# Binding an acidic surface on a Bacillota acetyltransferase

The site on this spermine/spermidine acetyltransferase from Bacillota poses a mixed chemical problem. Aromatic and other nonpolar side chains offer surface to bury, but nearby lie carboxylates, which are costly to strip of water unless they find polar partners. The binder here is an antibody Fv.

Target sequence: MVRLAEVTADNWYQVAKLKFADSQKGFVALNSFSLAQAHYMPHCMPLAVYDDDTLVGFCMYGLDPEDGQYWIMRLMVDEKFQSRGYGRKAMELVLGIIRKDACGHAVYLSSEPENAWGKALYESLGFIPDGRVIDGEIVYKLEY

Starting Fv: VH: QVQLQESGPGLVKPSETLSLTCTVSGFPAAFYKNHWVRQAPGKGLEWLGVIVEEGRTKYNTPFTSRLTISVDTSKNQFSLKLSSVTAADTAVYYCARMNRLGDVHWGQGTLVTVSS VL: EIVLTQSPDFQSVTPKEKVTITCRASQSVLKALHWYQQKPDQSPKLLIKHASTLVSGIPSRFSGSGSGTDFTLTINSLEAEDAATYYCQQDYTLQWTFGQGTKLEIK

Folding the sequences together gives this model.
């Protein structure tokens, strides 16, 4: 069963060592950078993705202080665990967390046009371009 | 409030290396994309390159062999080095950052003259 | 590289007239096209973002329109203080590019 867990003293090293698939390289920040970022930006929520007891990926979301909106900022699945639906399942779980916030009604993310893996995944979840492109990244929105 | 300020020597001799810093206040520099833009006297704006949050860089094609952009997190600064300068590199140099809302923050700019 | 071509290069204008400046992109940039005003010895000042969104604090006489490859900056009633050079800029890619600039002068 796919689940999200906190990143802790017991698992941070393994999370940092997760390997990007070729399809993800160049489009997602290293997990070590994201963990450091979350330490200094407490609105960022880094999460480990497990299938039962097996670590398979990493994601991060948060309420952005500049625009007051929820953003999914990171999503990766280890290269060994590609094509098993882990990316989609992780996204569904994160969206479930965000939807429980009483005042939320939208989630944002951005992605480079060349990130075919991300684009296919986000569109399959119902994300639609919102019309913005900012510093080479297309902004996607999901309303609920 | 995030603020950007360029600094460096105003005069550089031909064939030497132009070296500038962009000092960031209000937020850690390593969490932002930092763009460098220059403007020769009487000319238009010319994009030089960018360093992204993870330290990756992208340079405008004419500058790929001469330009280095880097970040120093201990000093909260971005740096630009342009090697083998000529009089054609005389310009006002700007650093700039774009936020998630599409607003851009520019430094005041610093004039660098390349002359013997 | 995405090339932005502005028209005209120069325009001498009478106060209170309507001014139109165009910017053409060599490929579609969707709405990732922005307009700047620059006065002598100053940093560029953002006027319009995302083709048509007026930046807070910018007078309502400025407006922008377009998408894809063809964009327009309009000054509906020119004031003396609007004498400046205007640039379009795209960030559809991580590499920024700027138009060559349009200089407006007061007659």
């Amino acid at each position: 069963m796919v689940r999200l867990a906190e990143v802790t003293a017991d698992n941070w090293y393994q999370v940092a060592k997760l390997k990007f698939a070729d399809s993800q390289k160049g489009f997602v920040a290293l997990n070590s950078f994201s963990l450091a970022q979350a330490h200094y930006m407490p609105h960022c929520m880094p999460l480990a993705v497990y299938d039962d007891d097996t670590l398979v990926g990493f994601c991060m979301y948060g309420l952005d202080p500049e625009d007051g909106q929820y953003w999914i900022m990171r999503l990766m699945v280890d290269e060994k665990f590609q094509s098993r639906g882990y990316g989609r399942k992780a996204m569904e779980l994160v969206l479930g967390i965000i939807r429980k916030d009483a005042c939320g009604h939208a989630v944002y993310l951005s992605s480079e046009p060349e990130n075919a893996w991300g684009k296919a995944l986000y569109e399959s979840l119902g994300f639609i371009p919102d019309g913005r492109v900012i510093d080479g990244e297309i902004v996607y929105k999901l309303e609920y | 409030q995030v603020q950007l300020q360029e600094s460096g020597p105003g005069l550089v001799k031909p064939s030497e290396t132009l070296s500038l810093t962009c000092t960031v206040s209000g937020f850690p520099a390593a969490f932002y994309k930092n763009h460098w833009v220059r403007q020769a006297p009487g000319k238009g704006l010319e994009w030089l390159g960018v360093i992204v949050e993870e330290g990756r860089t992208k340079y405008n094609t004419p500058f790929t062999s001469r330009l280095t952009i880097s970040v120093d997190t201990s000093k909260n600064q971005f740096s630009l080095k342009l090697s083998s300068v000529t009089a054609a590199d005389t310009a006002v140099y700007y650093c700039a950052r774009m936020n998630r809302l599409g607003d851009v923050h520019w430094g005041q700019g610093t004039l660098v003259t390349v002359s013997s | 590289e995405i090339v932005l071509t502005q028209s005209p290069d120069f325009q001498s204008v009478t106060p209170k007239e309507k001014v139109t400046i165009t910017c053409r992109a060599s490929q579609s940039v969707l709405k990732a096209l922005h307009w700047y005003q620059q006065k002598p010895d100053q940093s560029p000042k953002l006027l319009i973002k995302h083709a048509s969104t007026l930046v807070s604090g910018i007078p309502s006489r400025f407006s922008g329109s377009g998408s894809g490859t063809d964009f327009t900056l309009t000054i509906n009633s020119l004031e003396a203080e609007d004498a400046a050079t205007y640039y379009c800029q795209q960030d559809y890619t991580l590499q920024w590019t700027f138009g060559q600039g349009t200089k407006l002068e007061i007659k």

All structures and outcomes below come from computational prediction, and none has been confirmed by experiment. The prefixes H: and L: mark the binder's heavy and light chains, and unprefixed residues belong to the target. Numbering is sequential along each chain. Each design is compared with the parent sequence, meaning the best one so far.

## H:p.Arg100Lys and L:p.Lys31His

With H:p.Arg100Lys in CDR-H3 and L:p.Lys31His in CDR-L1, predicted binding is essentially unchanged. H:Lys100 still lies against Asp64 and Trp71, losing the arginine's salt bridge to Asp64 but gaining a backbone hydrogen bond to Arg132. Either light-chain residue only grazes Gly131. Gains and losses may cancel, and neither swap is kept.

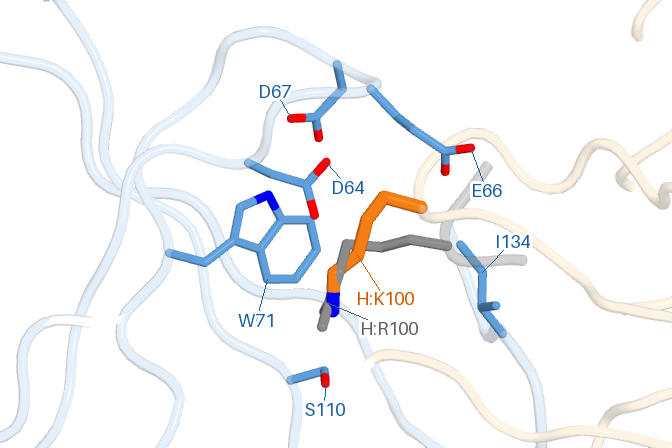
H:p.Arg100Lys, with the old side chain in gray, the new one in orange, and target residues including Asp64 and Trp71 in blue. Dashes in these pictures mark polar contacts in a single prediction; some don't hold up in repeat predictions, and the text doesn't count them.

## H:p.His35Tyr

Predicted affinity falls sharply with H:p.His35Tyr in CDR-H1. The histidine hydrogen-bonds to Asp135, and the longer tyrosine probably cannot fit the same space. The new complex cannot be placed reliably, so that explanation remains an inference. The histidine stays.

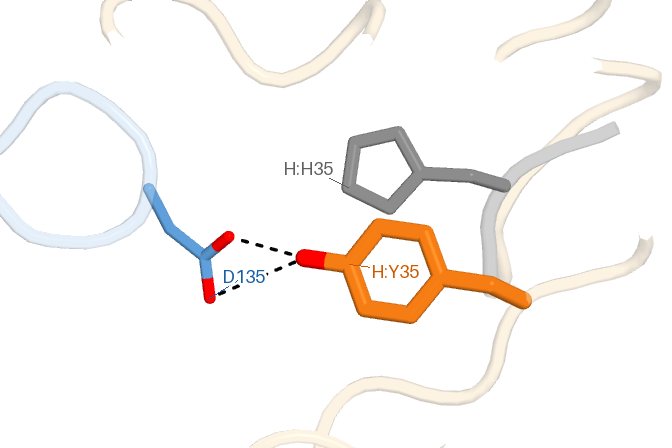
H:p.His35Tyr beside target Asp135.

## L:p.Tyr92Asp

The CDR-L3 swap L:p.Tyr92Asp leaves the modelled interaction about as strong as before. The tyrosine rests against Val133, whereas aspartate only brushes Val133 and Gly136. The ring's contact therefore seems to contribute little. The parent sequence stands.

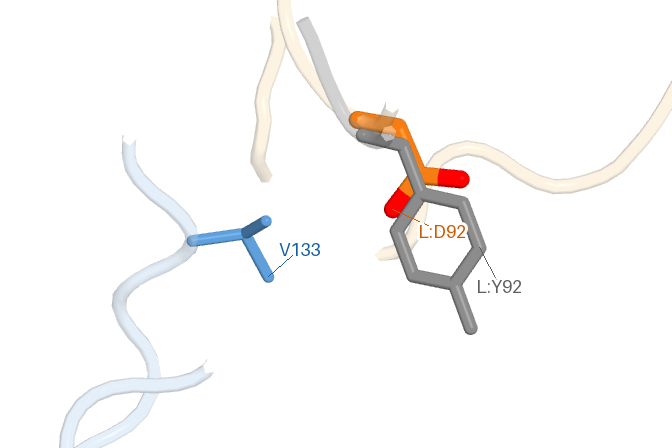
L:p.Tyr92Asp beside target Val133.

## H:p.Glu53Pro and H:p.Val104Thr

Pairing H:p.Glu53Pro in CDR-H2 with H:p.Val104Thr in CDR-H3 makes predicted binding much stronger. Proline meets Phe33 as glutamate does, while neither H:Val104 nor H:Thr104 keeps contact with the target. Elsewhere, H:Phe31 reaches Ala36, H:Tyr32 meets Met41, and H:Lys33 hydrogen-bonds to the Asp135 backbone, although some light-chain contacts with Ile134 and Asp135 disappear.

Removing a carboxylate from beside an aromatic ring may make that patch easier to bury, but the effects of the two swaps cannot be separated. Both enter the parent sequence.

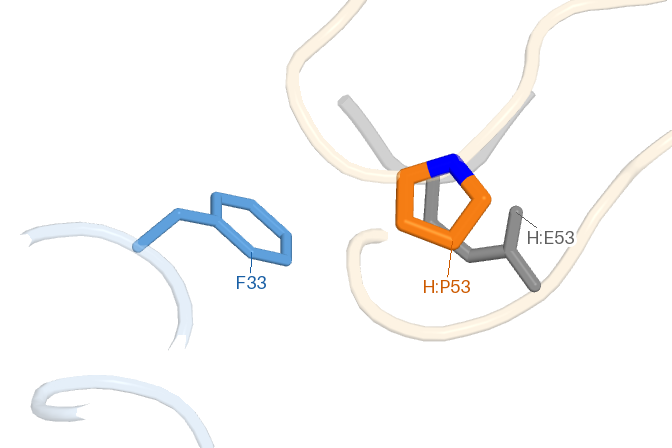
H:p.Glu53Pro next to target Phe33.

## L:p.Leu94Arg

Predicted affinity decreases with L:p.Leu94Arg in CDR-L3. Leucine skims Asp135 and Gly136, whereas arginine forms salt bridges with Glu112 and Glu137. Other contacts appear too, but packing is lost between H:His35 and Asp135, H:Met98 and Ile134, and H:Phe31 and Ala36. The new charge pairs may not repay their desolvation and this disturbance, and the swap is dropped.

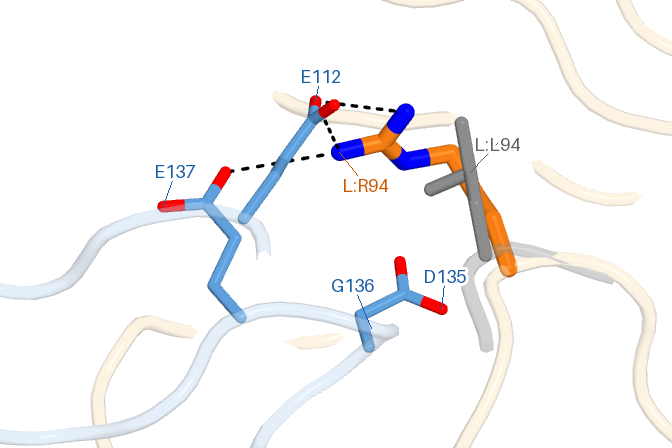
L:p.Leu94Arg among target Glu112, Asp135, Gly136 and Glu137.

## H:p.Pro28Ile

With H:p.Pro28Ile in CDR-H1, the modelled interaction gets stronger. Proline has no lasting target contact, and isoleucine only just reaches Tyr40. Meanwhile H:Glu54 settles against Leu30 and hydrogen-bonds to its backbone, while H:Phe31 loses Ala36. The benefit may be indirect, with a less constrained loop letting the heavy chain seat differently. This swap is carried forward.

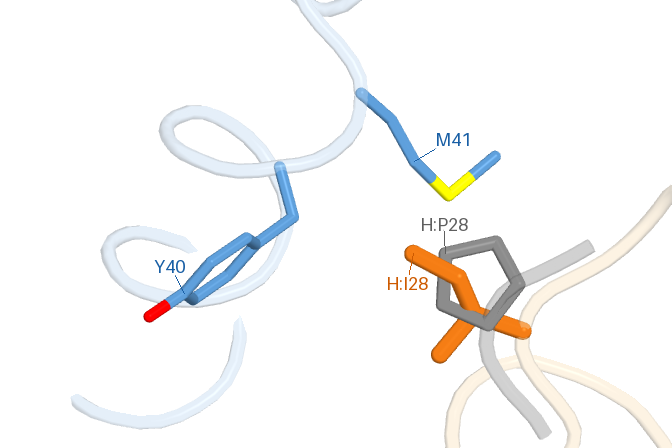
H:p.Pro28Ile near target Tyr40 and Met41.

## H:p.Asn99Lys

Predicted affinity holds steady after H:p.Asn99Lys in CDR-H3. Asparagine lightly touches Glu66 and Ile134. Lysine lies more fully against Glu66 but forms no salt bridge, a reminder that neighbouring opposite charges do not always pair. The swap is not retained.

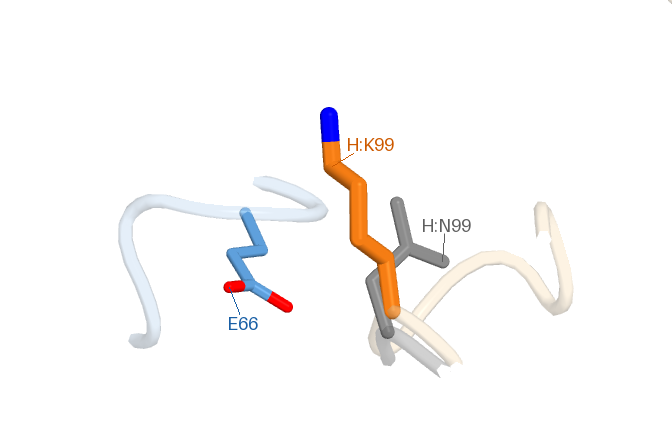
H:p.Asn99Lys beside target Glu66.

## H:p.Leu101Pro

Also in CDR-H3, H:p.Leu101Pro makes little difference to predicted binding. Proline keeps the leucine's contact with Asp67 and adds Glu66. Ile134 loses H:Met98 but gains L:His50 and L:Asp91, which suggests an even exchange. The parent sequence keeps leucine.

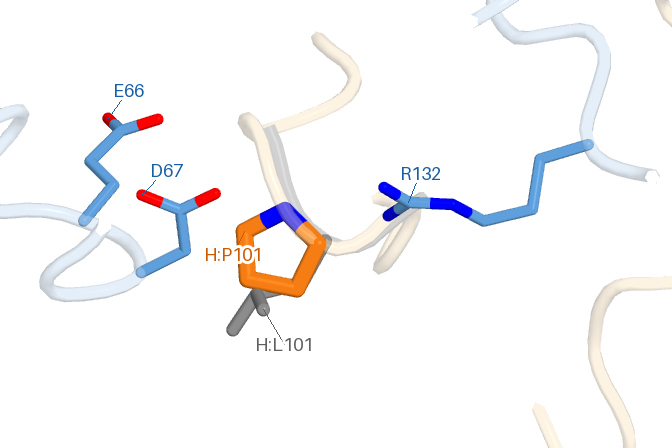
H:p.Leu101Pro with target Glu66, Asp67 and Arg132.

## H:p.Tyr32Phe

The modelled interaction is much the same with H:p.Tyr32Phe in CDR-H1. Either ring sits against Met41, and H:Phe31 regains Ala36 without evident benefit. The hydroxyl appears dispensable, but tyrosine remains.

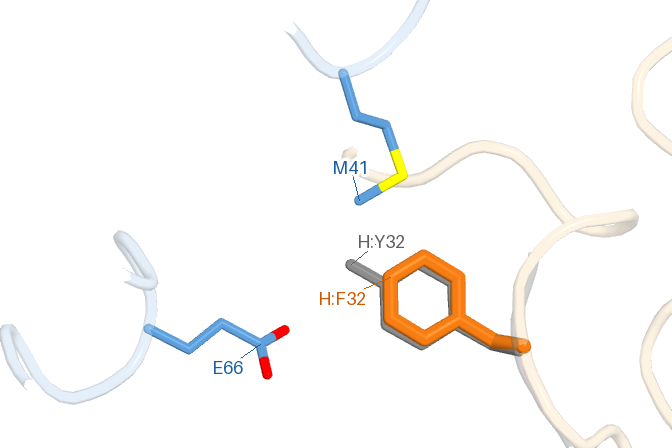
H:p.Tyr32Phe near target Met41 and Glu66.

## H:p.Arg56Lys and L:p.Asp91Ser

Predicted affinity rises when H:p.Arg56Lys in CDR-H2 accompanies L:p.Asp91Ser in CDR-L3. Either heavy-chain residue merely brushes Gly26. L:Asp91 hydrogen-bonds to the target loop but holds its negative charge close to Asp135. Serine removes that charge, hydrogen-bonds to the Val133 backbone, and pairs its own backbone with those of Asp135 and Gly136. L:His50 also gains a bond to the Val133 backbone.

Relief of repulsion is a plausible explanation, although no design isolates either swap. Both join the parent sequence.

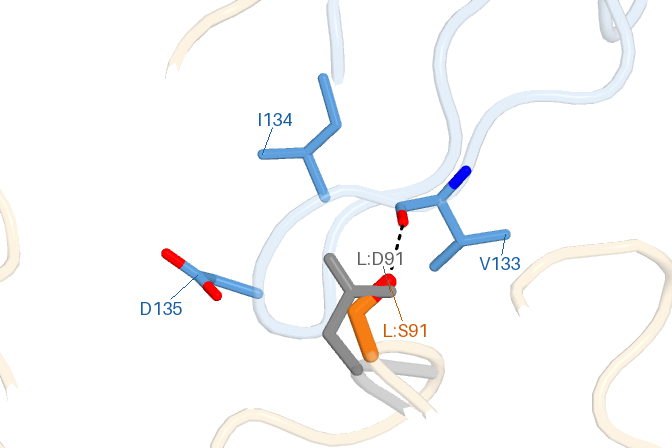
L:p.Asp91Ser alongside target Val133, Ile134 and Asp135.

## H:p.Arg97Lys

H:p.Arg97Lys in CDR-H3 leaves predicted affinity level. Both side chains form a salt bridge with Glu66, so the positive charge probably matters more than the group carrying it. Arginine stays in place.

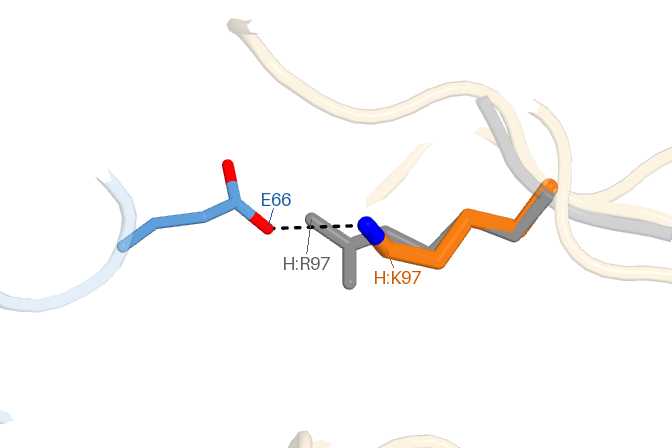
H:p.Arg97Lys next to target Glu66.

## L:p.Tyr92Phe

Predicted binding is about as strong with L:p.Tyr92Phe as without it. Phenylalanine preserves the tyrosine's contact with Val133. Together with the earlier aspartate design, this points to a tolerant position. The swap is set aside.

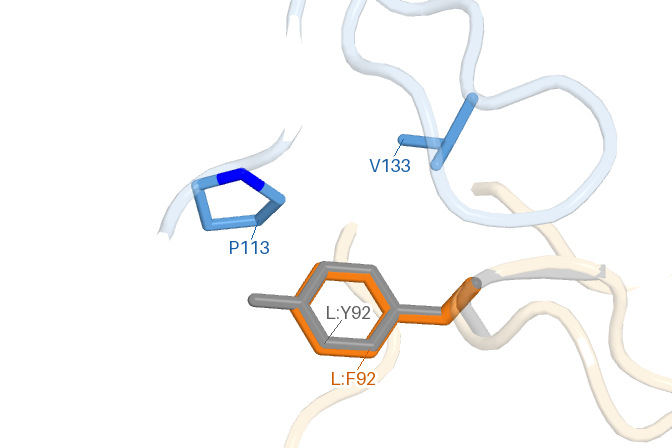
L:p.Tyr92Phe near target Pro113 and Val133.

## H:p.Pro53Lys

After H:p.Pro53Lys, the modelled interaction hardly changes. Lysine lies against Phe33 as proline does, perhaps through its hydrocarbon stem. Proline is retained, yet its rigidity seems unnecessary. If this position contributes to the earlier gain, losing glutamate is the likelier reason.

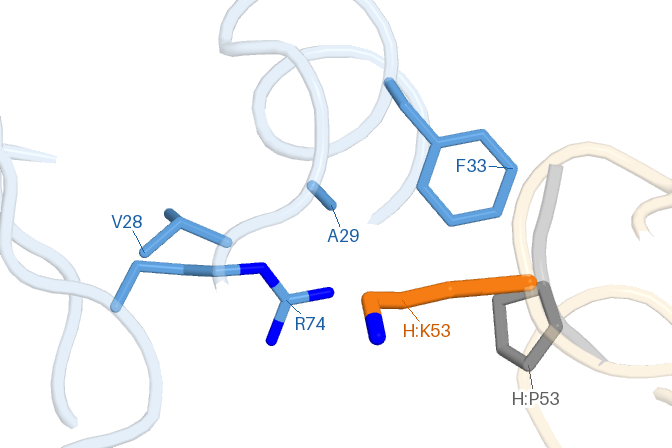
H:p.Pro53Lys among target Val28, Ala29, Phe33 and Arg74.

## H:p.Met98Ile and L:p.Leu30Ser

Combining H:p.Met98Ile in CDR-H3 with L:p.Leu30Ser in CDR-L1 brings no clear change in predicted affinity. Isoleucine maintains the methionine's nonpolar contact with Ile134, while the light-chain swap trades a glancing touch on Val133 for one on Gly131. Added contacts from H:Ile28 and H:Arg100 bring no net advantage, and neither swap is adopted.

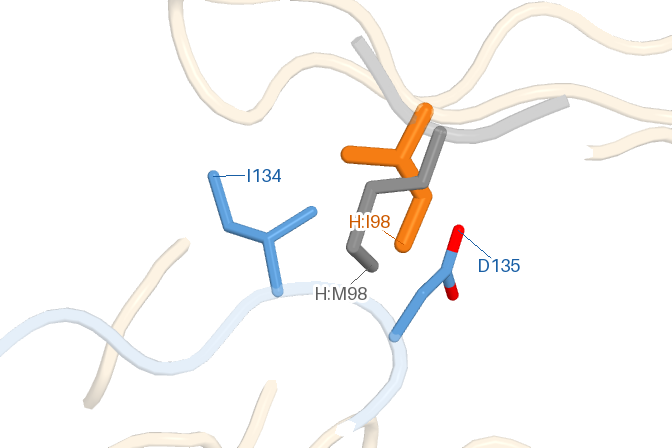
H:p.Met98Ile beside target Ile134 and Asp135.

## The resulting Fv

The best design carries H:p.Pro28Ile, H:p.Glu53Pro, H:p.Arg56Lys, H:p.Val104Thr and L:p.Asp91Ser. Its predicted binding is much stronger than that of the starting Fv, and its interface is modelled with confidence.

Final sequence: VH: QVQLQESGPGLVKPSETLSLTCTVSGFIAAFYKNHWVRQAPGKGLEWLGVIVPEGKTKYNTPFTSRLTISVDTSKNQFSLKLSSVTAADTAVYYCARMNRLGDTHWGQGTLVTVSS VL: EIVLTQSPDFQSVTPKEKVTITCRASQSVLKALHWYQQKPDQSPKLLIKHASTLVSGIPSRFSGSGSGTDFTLTINSLEAEDAATYYCQQSYTLQWTFGQGTKLEIK

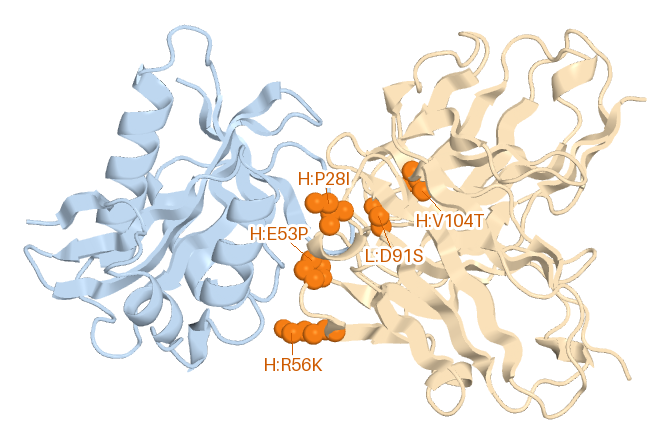
The whole final complex, with the target in pale blue, the binder in pale orange, and side chains that differ from the start as orange spheres.

## What this target wants from a binder

The predictions favor aromatic cover for the helical patch, with H:Phe31 against Phe33, Gln37, Tyr40 and Met41, and tyrosine or phenylalanine at H:32 against Met41. Isoleucine is preferred to proline at H:28, and the better designs place proline or lysine at H:53 instead of glutamate.

The acidic residues take well-placed partners: H:Lys33 for Glu137, arginine or lysine at H:97 for Glu66, and a long basic side chain at H:100 beside Asp64 and Trp71. Around Asp135, the favored arrangement has hydrogen bonds from H:His35 and L:Trp96, a small neutral residue at L:91, and a nonpolar side chain at H:98 against Ile134. Position L:92 is permissive.

The predictions argue against tyrosine at H:35, arginine at L:94 and, less certainly, an acid at L:91. Even on this acidic surface, added positive charge does not by itself increase predicted affinity.